# Fitting a helical minibinder to a Mug135-like domain

A histidine sits among the leucines, methionines and other nonpolar residues of this binding site, offering both a flat ring to pack against and nitrogens for hydrogen bonding. It belongs to the Mug135-like C-terminal domain-containing protein of Pichia membranifaciens, and the sequence here may be just one domain of that protein.

The target sequence: MTQDRPINEYENLPVNSPLINLGFHMQRFKREMVLSGEVPEWVLDNLNELLDIVLDSCTKLELKFEYKFSRVSNVLNRITGMDGFIVPFLDGTLPPACCEFKSAEEIDGISRHNMIMCLNGYDIEFDEEETPSLLKSKLRDALGLIGAIDYVYEYSDNWE

The starting design, a helical minibinder of 92 residues: SRREEFLRFLRDFDPEEFRREFERLYRRVERGELDPLELFVRAVARGNWNLVLLAIAAATARSTGVDLDDFGELYEEFEEAILLLSEAAREE

Computed backbone of the complex, before any changes:
């Protein structure tokens, strides 16, 4: 099976990540230790804790790359005049359909509840005292809705 | 706990110390004097996380002993992985 995508664009993808490789090496090492039967259980327990940290980081890295590629796709769509599409949250879930924004303008009608959900889902830091227009701009940028017409749109300071 | 000790090691990771430990082990591999499993168990007991990681690298750089070129390549790959983990631990 041949690759469908340019090599340079994917050089840092999880498949070739040193962190993913470390996780693989640790899992293989653990399997070998278990099969040997010569290692105390407390040593295996320590290895399991370290492996849990590494694998958790691998999972987060993979989801972070998925988010980044979705965002870049949206940037390209908006630059080329195409509608935006839904971008997954960092935990891999999707926002609700009412938060599928085709352009920066469509964000302006978001409720406060849905904004907070999106900001949390995309791990965007915010202060409860920040204005609605600032928060809408942060979400716009996070979703890659930054074509020429998107960038100049001025948000209201109101929630719907 | 050992988990908290490892997380602290990641946040404070020092590539110079990791390199020095690698160089020390490299010389032992050259002399055929390294048993990676024995090293791993001892490193865990002492909480020496550089040696824990290098023991895993040495065990991976096999087959019937520690292959010196593979050990060097795995050291470099592990260092890169640890730097990614360290960056994540500092941001959390």
């Amino acid at each position: 099976m041949t690759q469908d995508r340019p090599i340079n664009e994917y050089e840092n993808l999880p498949v070739n990540s040193p962190l993913i490789n470390l996780g693989f090496h640790m899992q293989r090492f653990k399997r070998e230790m278990v099969l040997s039967g010569e290692v105390p259980e407390w040593v295996l327990d320590n290895l399991n804790e370290l492996l849990d940290i590494v694998l958790d980081s691998c999972t987060k890295l993979e989801l972070k790359f998925e988010y980044k590629f979705s965002r870049v796709s949206n940037v390209l769509n908006r630059i080329t005049g195409m509608d935006g599409f839904i971008v997954p949250f960092l935990d891999g879930t999707l926002p609700p359909a009412c938060c599928e924004f085709k352009s920066a303008e469509e964000i302006d009608g978001i409720s406060r509840h849905n904004m907070i959900m999106c900001l949390n889902g995309y791990d965007i830091e915010f202060d409860e005292e920040e204005t609605p227009s600032l928060l809408k701009s942060k979400l716009r940028d996070a979703l890659g809705l930054i074509g020429a017409i998107d960038y100049v749109y001025e948000y209201s300071d109101n929630w719907e | 706990s050992r988990r908290e000790e490892f997380l602290r090691f990641l946040r404070d990771f020092d590539p110079e110390e990791f390199r020095r430990e690698f160089e020390r082990l490299y010389r032992r591999v050259e002399r055929g004097e390294l048993d990676p499993l024995e090293l791993f168990v001892r490193a865990v007991a002492r909480g020496n996380w550089n040696l824990v990681l290098l023991a895993i690298a040495a065990a991976t750089a096999r087959s019937t002993g520690v292959d010196l070129d593979d050990f060097g390549e795995l050291y470099e790959e592990f260092e890169e992985a640890i730097l990614l983990l360290s960056e994540a631990a500092r941001e959390e």

All structures and outcomes here are computed predictions, with no experiment behind them. A script chooses the substitutions and makes each variant from the template, meaning the best design so far.

## His25 and the surrounding surface

The first variant makes the substitution T60S in binder helix 4, where Thr60 rests against the target's His25. The modelled interface improves, and this variant becomes the template. Ser60 still touches the histidine and now forms a hydrogen bond with it, while the binder's Ile56 also comes into contact with His25. Serine is threonine without its methyl group, so the smaller side chain probably lets the hydroxyl find a better angle to the ring.

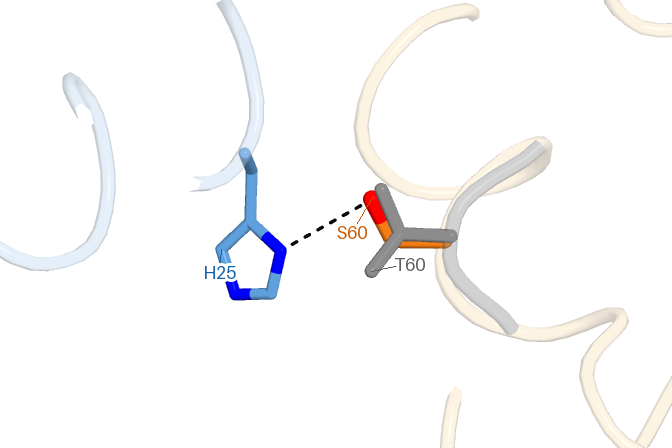
T60S beside the target's His25, with the old side chain in gray, the new one in orange and the target in blue. In every panel, a dashed line is a polar contact in that particular model; only those that persist from model to model count as bonds in the text.

Next, L10E in helix 1 is paired with E91D in helix 5. The binder's Leu10 only grazes the target's Ile53, and its Glu91 forms a salt bridge with the target's Lys64. The variant is predicted to bind far worse and is dropped. It has no reliable bound position from which to read new contacts. A charge in place of leucine may disturb the binder's own packing, and the shorter aspartate may fall short of the lysine, but the two effects cannot be separated.

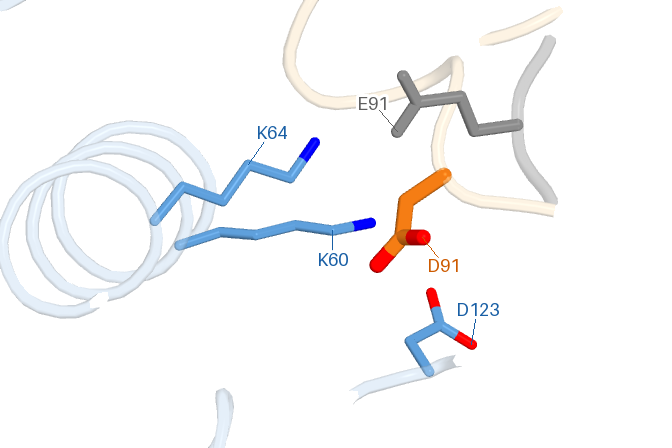
E91D with the target's Lys60, Lys64 and Asp123.

V44L, S60D, F78W and A81R arrive together. In the template, Val44 touches the target's Trp42 and Asn46, and Ser60 bonds to its His25. The binder's Phe78 lies against the target's Leu22 and His25, and Ala81 against its Pro18, Leu19 and Leu22. The combination is far inferior by the score, so the template stays. The prediction cannot place this binder with confidence. A long, charged arginine facing a nonpolar patch is one plausible cause, and crowding around His25 is another.

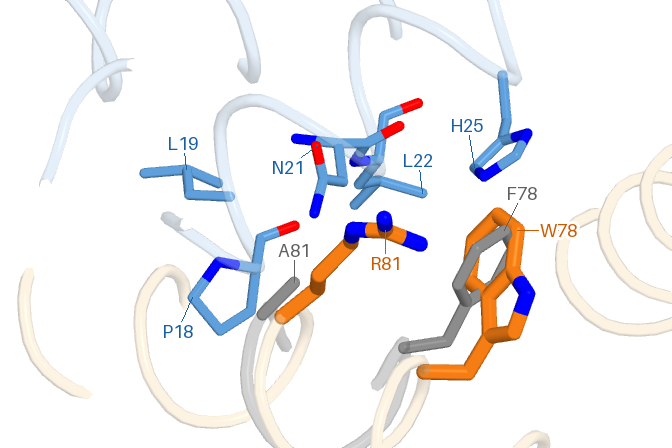
A81R and F78W, with the variant laid onto the template's pose, near the target's Pro18, Leu19, Asn21, Leu22 and His25.

T64E changes a binder loop residue that has no lasting contact with the target. The modelled interface is essentially unchanged, and the template keeps Thr64. The glutamate finds no steady partner either, which probably explains why the added charge matters so little.

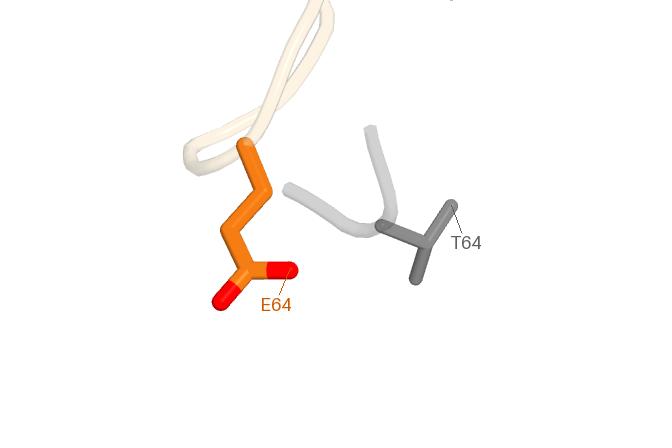
T64E, with the template laid onto the variant's pose and no target residue near enough to draw.

## The Ile53 helix and the Leu19 patch

Another variant combines R2V, L7K, N50D and D67A. In binder helix 1, Arg2 leans on the target's Asn46 and Leu7 on its Ile53, while the binder's Asn50 and Asp67 make no regular contact. The result is about level by the score, and the variant is not adopted.

Val2 and Lys7 keep the same partners, and positions 50 and 67 remain unengaged. The binder's Arg3 trades a backbone hydrogen bond to the target's Glu49 for salt bridges with Glu49 and Asp52, and its Leu84 settles against the target's Leu19. Lysine's carbon chain can probably stand in for leucine here, though the contacts do not explain why the new salt bridges bring no net gain.

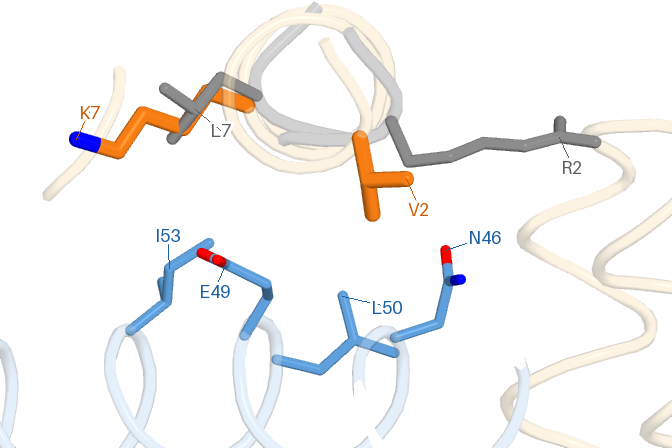
R2V and L7K alongside the target's Asn46, Glu49, Leu50 and Ile53.

R2T, F6I and L7Y also alter helix 1, this time with A81F in helix 5. The binder's Arg2 meets the target's Asn46, Phe6 covers its Leu50 and Ile53, Leu7 touches its Ile53, and Ala81 faces its Pro18, Leu19 and Leu22. This set is computed to be strongly unfavorable and is discarded. No dependable complex emerges. Phenylalanine may be too bulky for the space that alanine fills, although losing the ring at position 6 could also hurt.

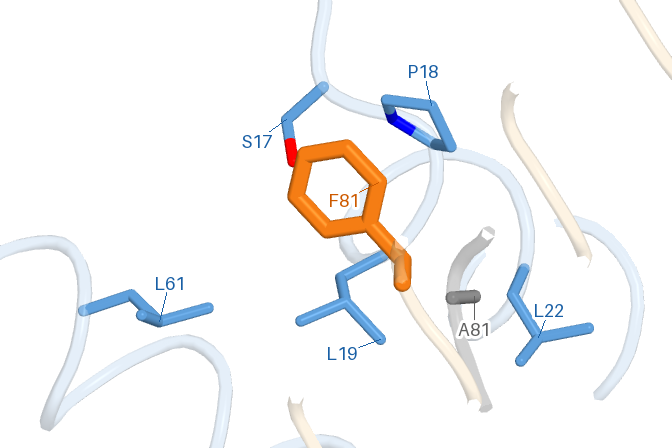
A81F with the target's Ser17, Pro18, Leu19, Leu22 and Leu61.

A81F is then combined with S60N, replacing both the alanine at the target's Leu19 patch and the serine bonded to its His25. The modelled interface deteriorates sharply, and the template is retained. Again the binder's placement is uncertain. Every variant that enlarges Ala81 fares this way, whether the replacement is charged or nonpolar, which suggests a limit on size. Each carries other substitutions too, so this remains an inference.

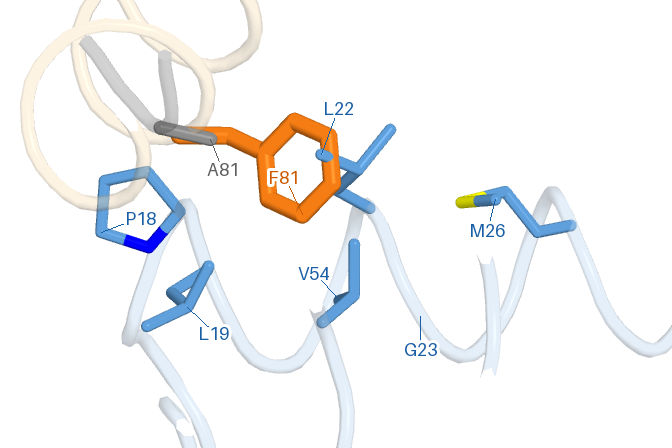
A81F, with the variant laid onto the template's pose, among the target's Pro18, Leu19, Leu22, Gly23, Met26 and Val54.

R2V and L7K appear again, now with L84Q and A88V in helix 5. The binder's Arg2 and Leu7 contact the target's Asn46 and Ile53, whereas Leu84 only brushes the target's Leu19 and Ala88 hardly reaches its Ser57. This variant is predicted to bind better, and all four substitutions enter the template.

Gln84 now lies against Leu19, and Val88 against the target's Ser57 and Leu61. Val2 and Lys7 preserve the old contacts, and the binder's Arg3 again exchanges its backbone hydrogen bond for a salt bridge with the target's Glu49. Because the helix 1 pair also occurs in a neutral variant, closer packing along helix 5 is the likelier source of the gain, though no substitution is tested alone.

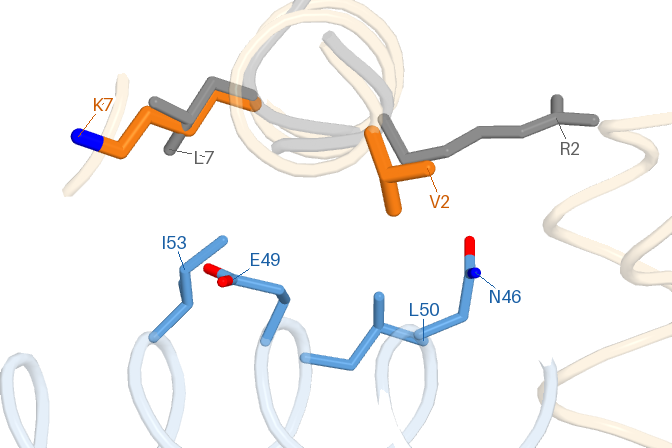
R2V and L7K facing the target's Asn46, Glu49, Leu50 and Ile53.

## Around Phe29 and Trp42

F40W and I56M change the nonpolar middle of the interface. Phe40, in binder helix 3, nestles among the target's Phe29, Met33, Val43 and Leu47, and Ile56, in helix 4, spans the target's His25, Met26 and Phe29. The pair is inferior by the score and is left behind. Trp40 reaches only the residues that phenylalanine already touches, Met56 loses His25, and a salt bridge from the binder's Arg62 to the target's Glu32 disappears. The larger ring may add bulk without a better fit, and flexible methionine may fill the space less well than branched isoleucine.

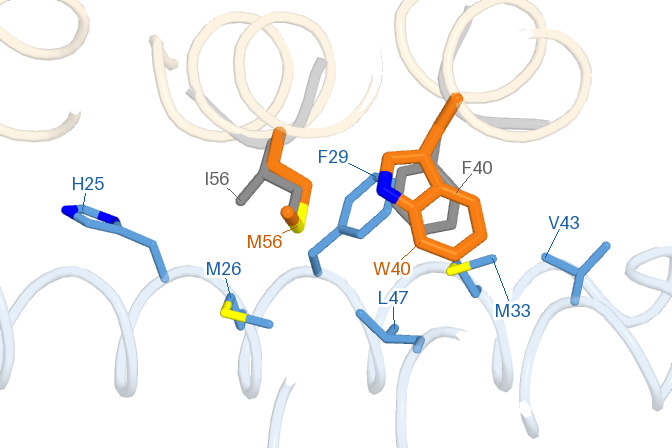
F40W and I56M with the target's His25, Met26, Phe29, Met33, Val43 and Leu47.

The following variant carries Y26R and V44L. Tyr26, in binder helix 2, has no steady target partner, while Val44, in helix 3, touches the target's Trp42 and Asn46. The change is computed to be favorable, and both substitutions are carried forward. Leu44 keeps valine's contacts and extends to the target's Val43, while Arg26 stays out of the interface. Leucine's longer reach is the simplest explanation, but an indirect effect of Arg26 is possible. The bridge from the binder's Arg62 to the target's Glu32 is lost here too, so it seems dispensable.

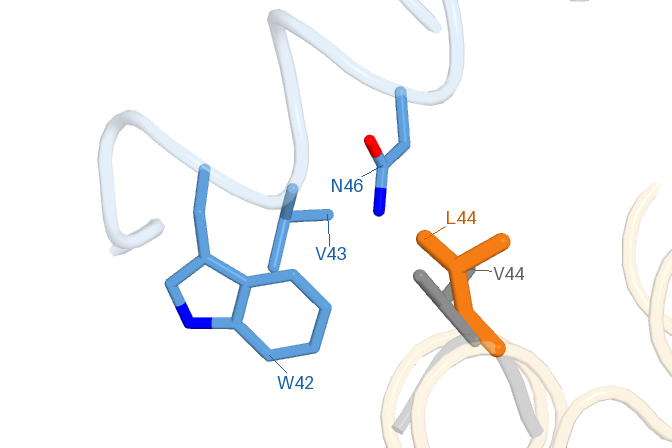
V44L next to the target's Trp42, Val43 and Asn46.

L37F is tried with S60M. The binder's Leu37 sits against the target's Phe29, Met33 and Val39, and Ser60 supplies the hydrogen bond to its His25. The modelled interface deteriorates, and neither substitution is kept.

Phe37 holds on to Phe29 and Met33 but leaves Val39 for the target's more polar Glu32 and Ser36. Met60 touches His25 without a hydrogen bond, and the binder's Ile56 and Leu74 both lose that histidine. Its Ala81 also parts from the target's Leu19, although Glu91 gains a salt bridge with the target's Lys64. The larger side chains may be prying apart surfaces that otherwise fit closely.

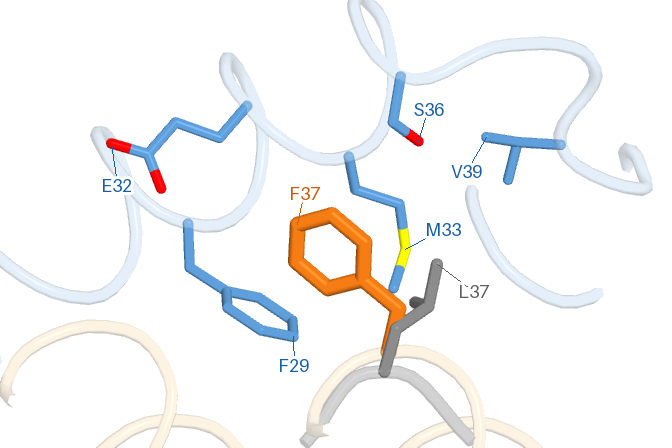
L37F with the target's Phe29, Glu32, Met33, Ser36 and Val39.

## Lys60 and the rim of the site

E92M replaces the binder's C-terminal glutamate, which forms a salt bridge with the target's Lys60. The variant is predicted to bind worse, so Glu92 stays. Methionine makes only glancing contact with the lysine, and the loss of the charge pair is the likely cost. The bridge between the binder's Glu91 and the target's Lys64 appears again but does not make up for it.

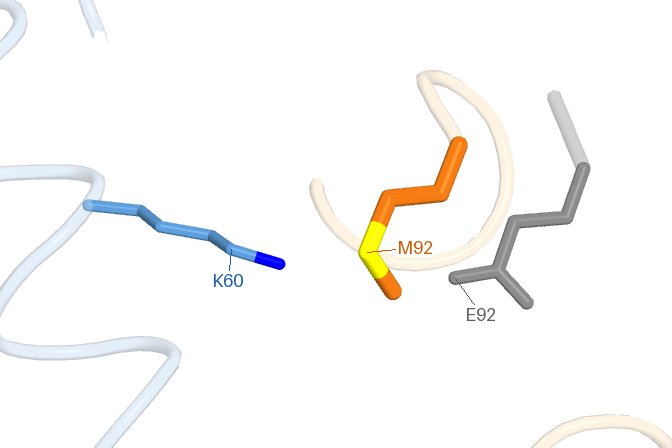
E92M beside the target's Lys60.

A59Y and Q84W introduce aromatic rings into helices 4 and 5. The binder's Ala59 touches the target's Phe29, and in the current template Gln84 both rests on the target's Leu19 and hydrogen bonds to its backbone. The pair is computed to be unfavorable, leaving the template as it is.

Tyr59 keeps Phe29 and adds a hydrogen bond to the target's Glu32, and the Glu91 bridge forms again. However, Trp84 abandons Leu19 for the target's Leu61. The target's His25 loses its bond to Ser60 and its contact with Ile56, and its Val39 loses Leu37. The new interactions seem to come at the expense of more useful ones.

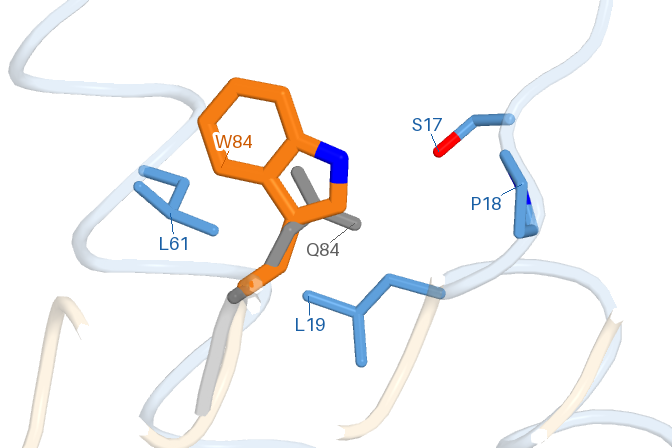
Q84W with the target's Ser17, Pro18, Leu19 and Leu61.

L37V, R62A, V88A and E92Q are made together. The binder's Leu37 contacts the target's Phe29, Met33 and Val39, Val88 meets its Ser57 and Leu61, and Glu92 pairs with its Lys60. Arg62, in a binder loop, has no stable partner. This variant is inferior by the score and is set aside. Val37 reaches only Phe29, and Ala62, Ala88 and Gln92 make no lasting contact. The target's Leu19 also loses its contact with Ala81 and its backbone bond to Gln84. Shorter side chains and the missing charge probably share the blame.

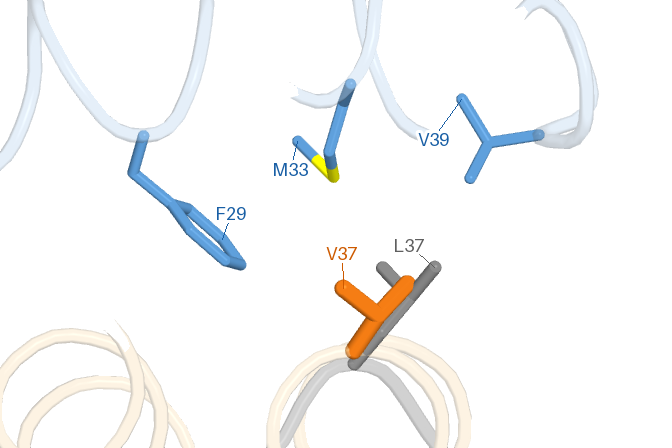
L37V near the target's Phe29, Met33 and Val39.

A45E changes an alanine in binder helix 3 that just skims the target's Trp42. The modelled interface deteriorates, and the template keeps Ala45. Glu45 lies more fully against the tryptophan, and the binder's Glu91 bridges to the target's Lys64, so the contacts alone do not explain the result. One possibility is the cost of drawing a charged group out of water to lie beside an aromatic ring.

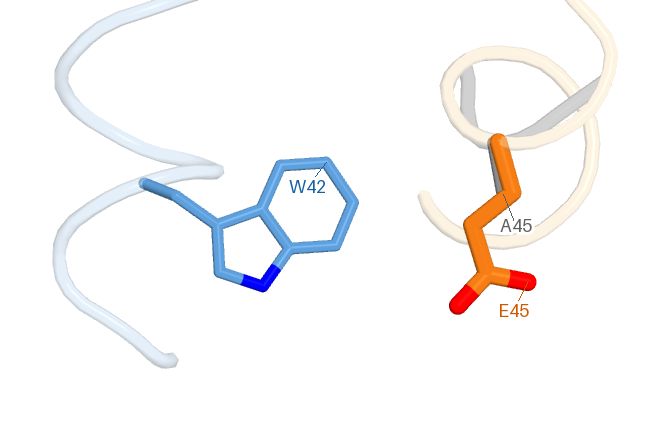
A45E beside the target's Trp42.

## The whole interface

The best design overall is the template established by Y26R and V44L, which also inherits T60S, R2V, L7K, L84Q and A88V. It is far superior to the starting design by the score, and its interface is predicted with confidence.

Its sequence: SVREEFKRFLRDFDPEEFRREFERLRRRVERGELDPLELFVRALARGNWNLVLLAIAAASARSTGVDLDDFGELYEEFEEAILQLSEVAREE

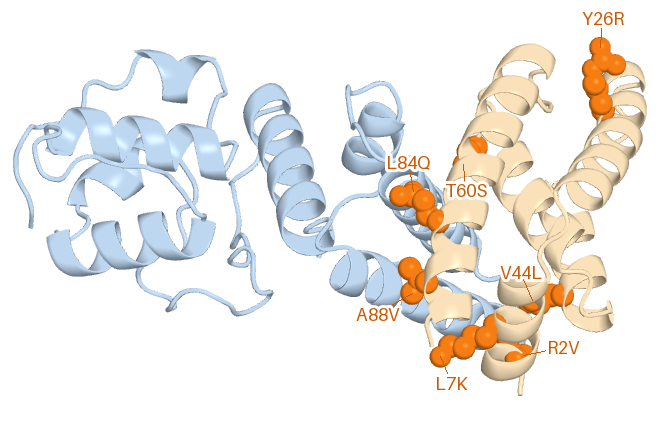
The final complex, with the target in pale blue, the binder in pale orange and the side chains that differ from the start as orange spheres.

The predictions favor a closely fitted nonpolar center. The binder's Leu37, Phe40 and Ile56 cover the surface around the target's Phe29, while Phe6 and Trp49 meet its Leu50, and Phe78 and Leu85 meet its Leu22 and Leu19. Modest increases in size, to leucine at binder position 44 and valine at 88, accompany gains.

Polar side chains are favored where they have a specific partner: serine at 60 for the target's His25, glutamine at 84 for its Leu19 backbone, and glutamate at 92 for its Lys60. The binder's Arg3 also pairs with the target's Glu49 and Asp52, and its Glu77 bonds to the target's Asn21.

The predictions argue against a glutamate at binder position 45 and against removing the charge at 92. Less directly, since these substitutions come in combinations, they disfavor a charge at 10, a shorter side chain at 37, and extra bulk at 37, 40, 59, 60 or 84. The steepest losses include every variant that enlarges position 81, where the modelled interface appears to need something as small as alanine.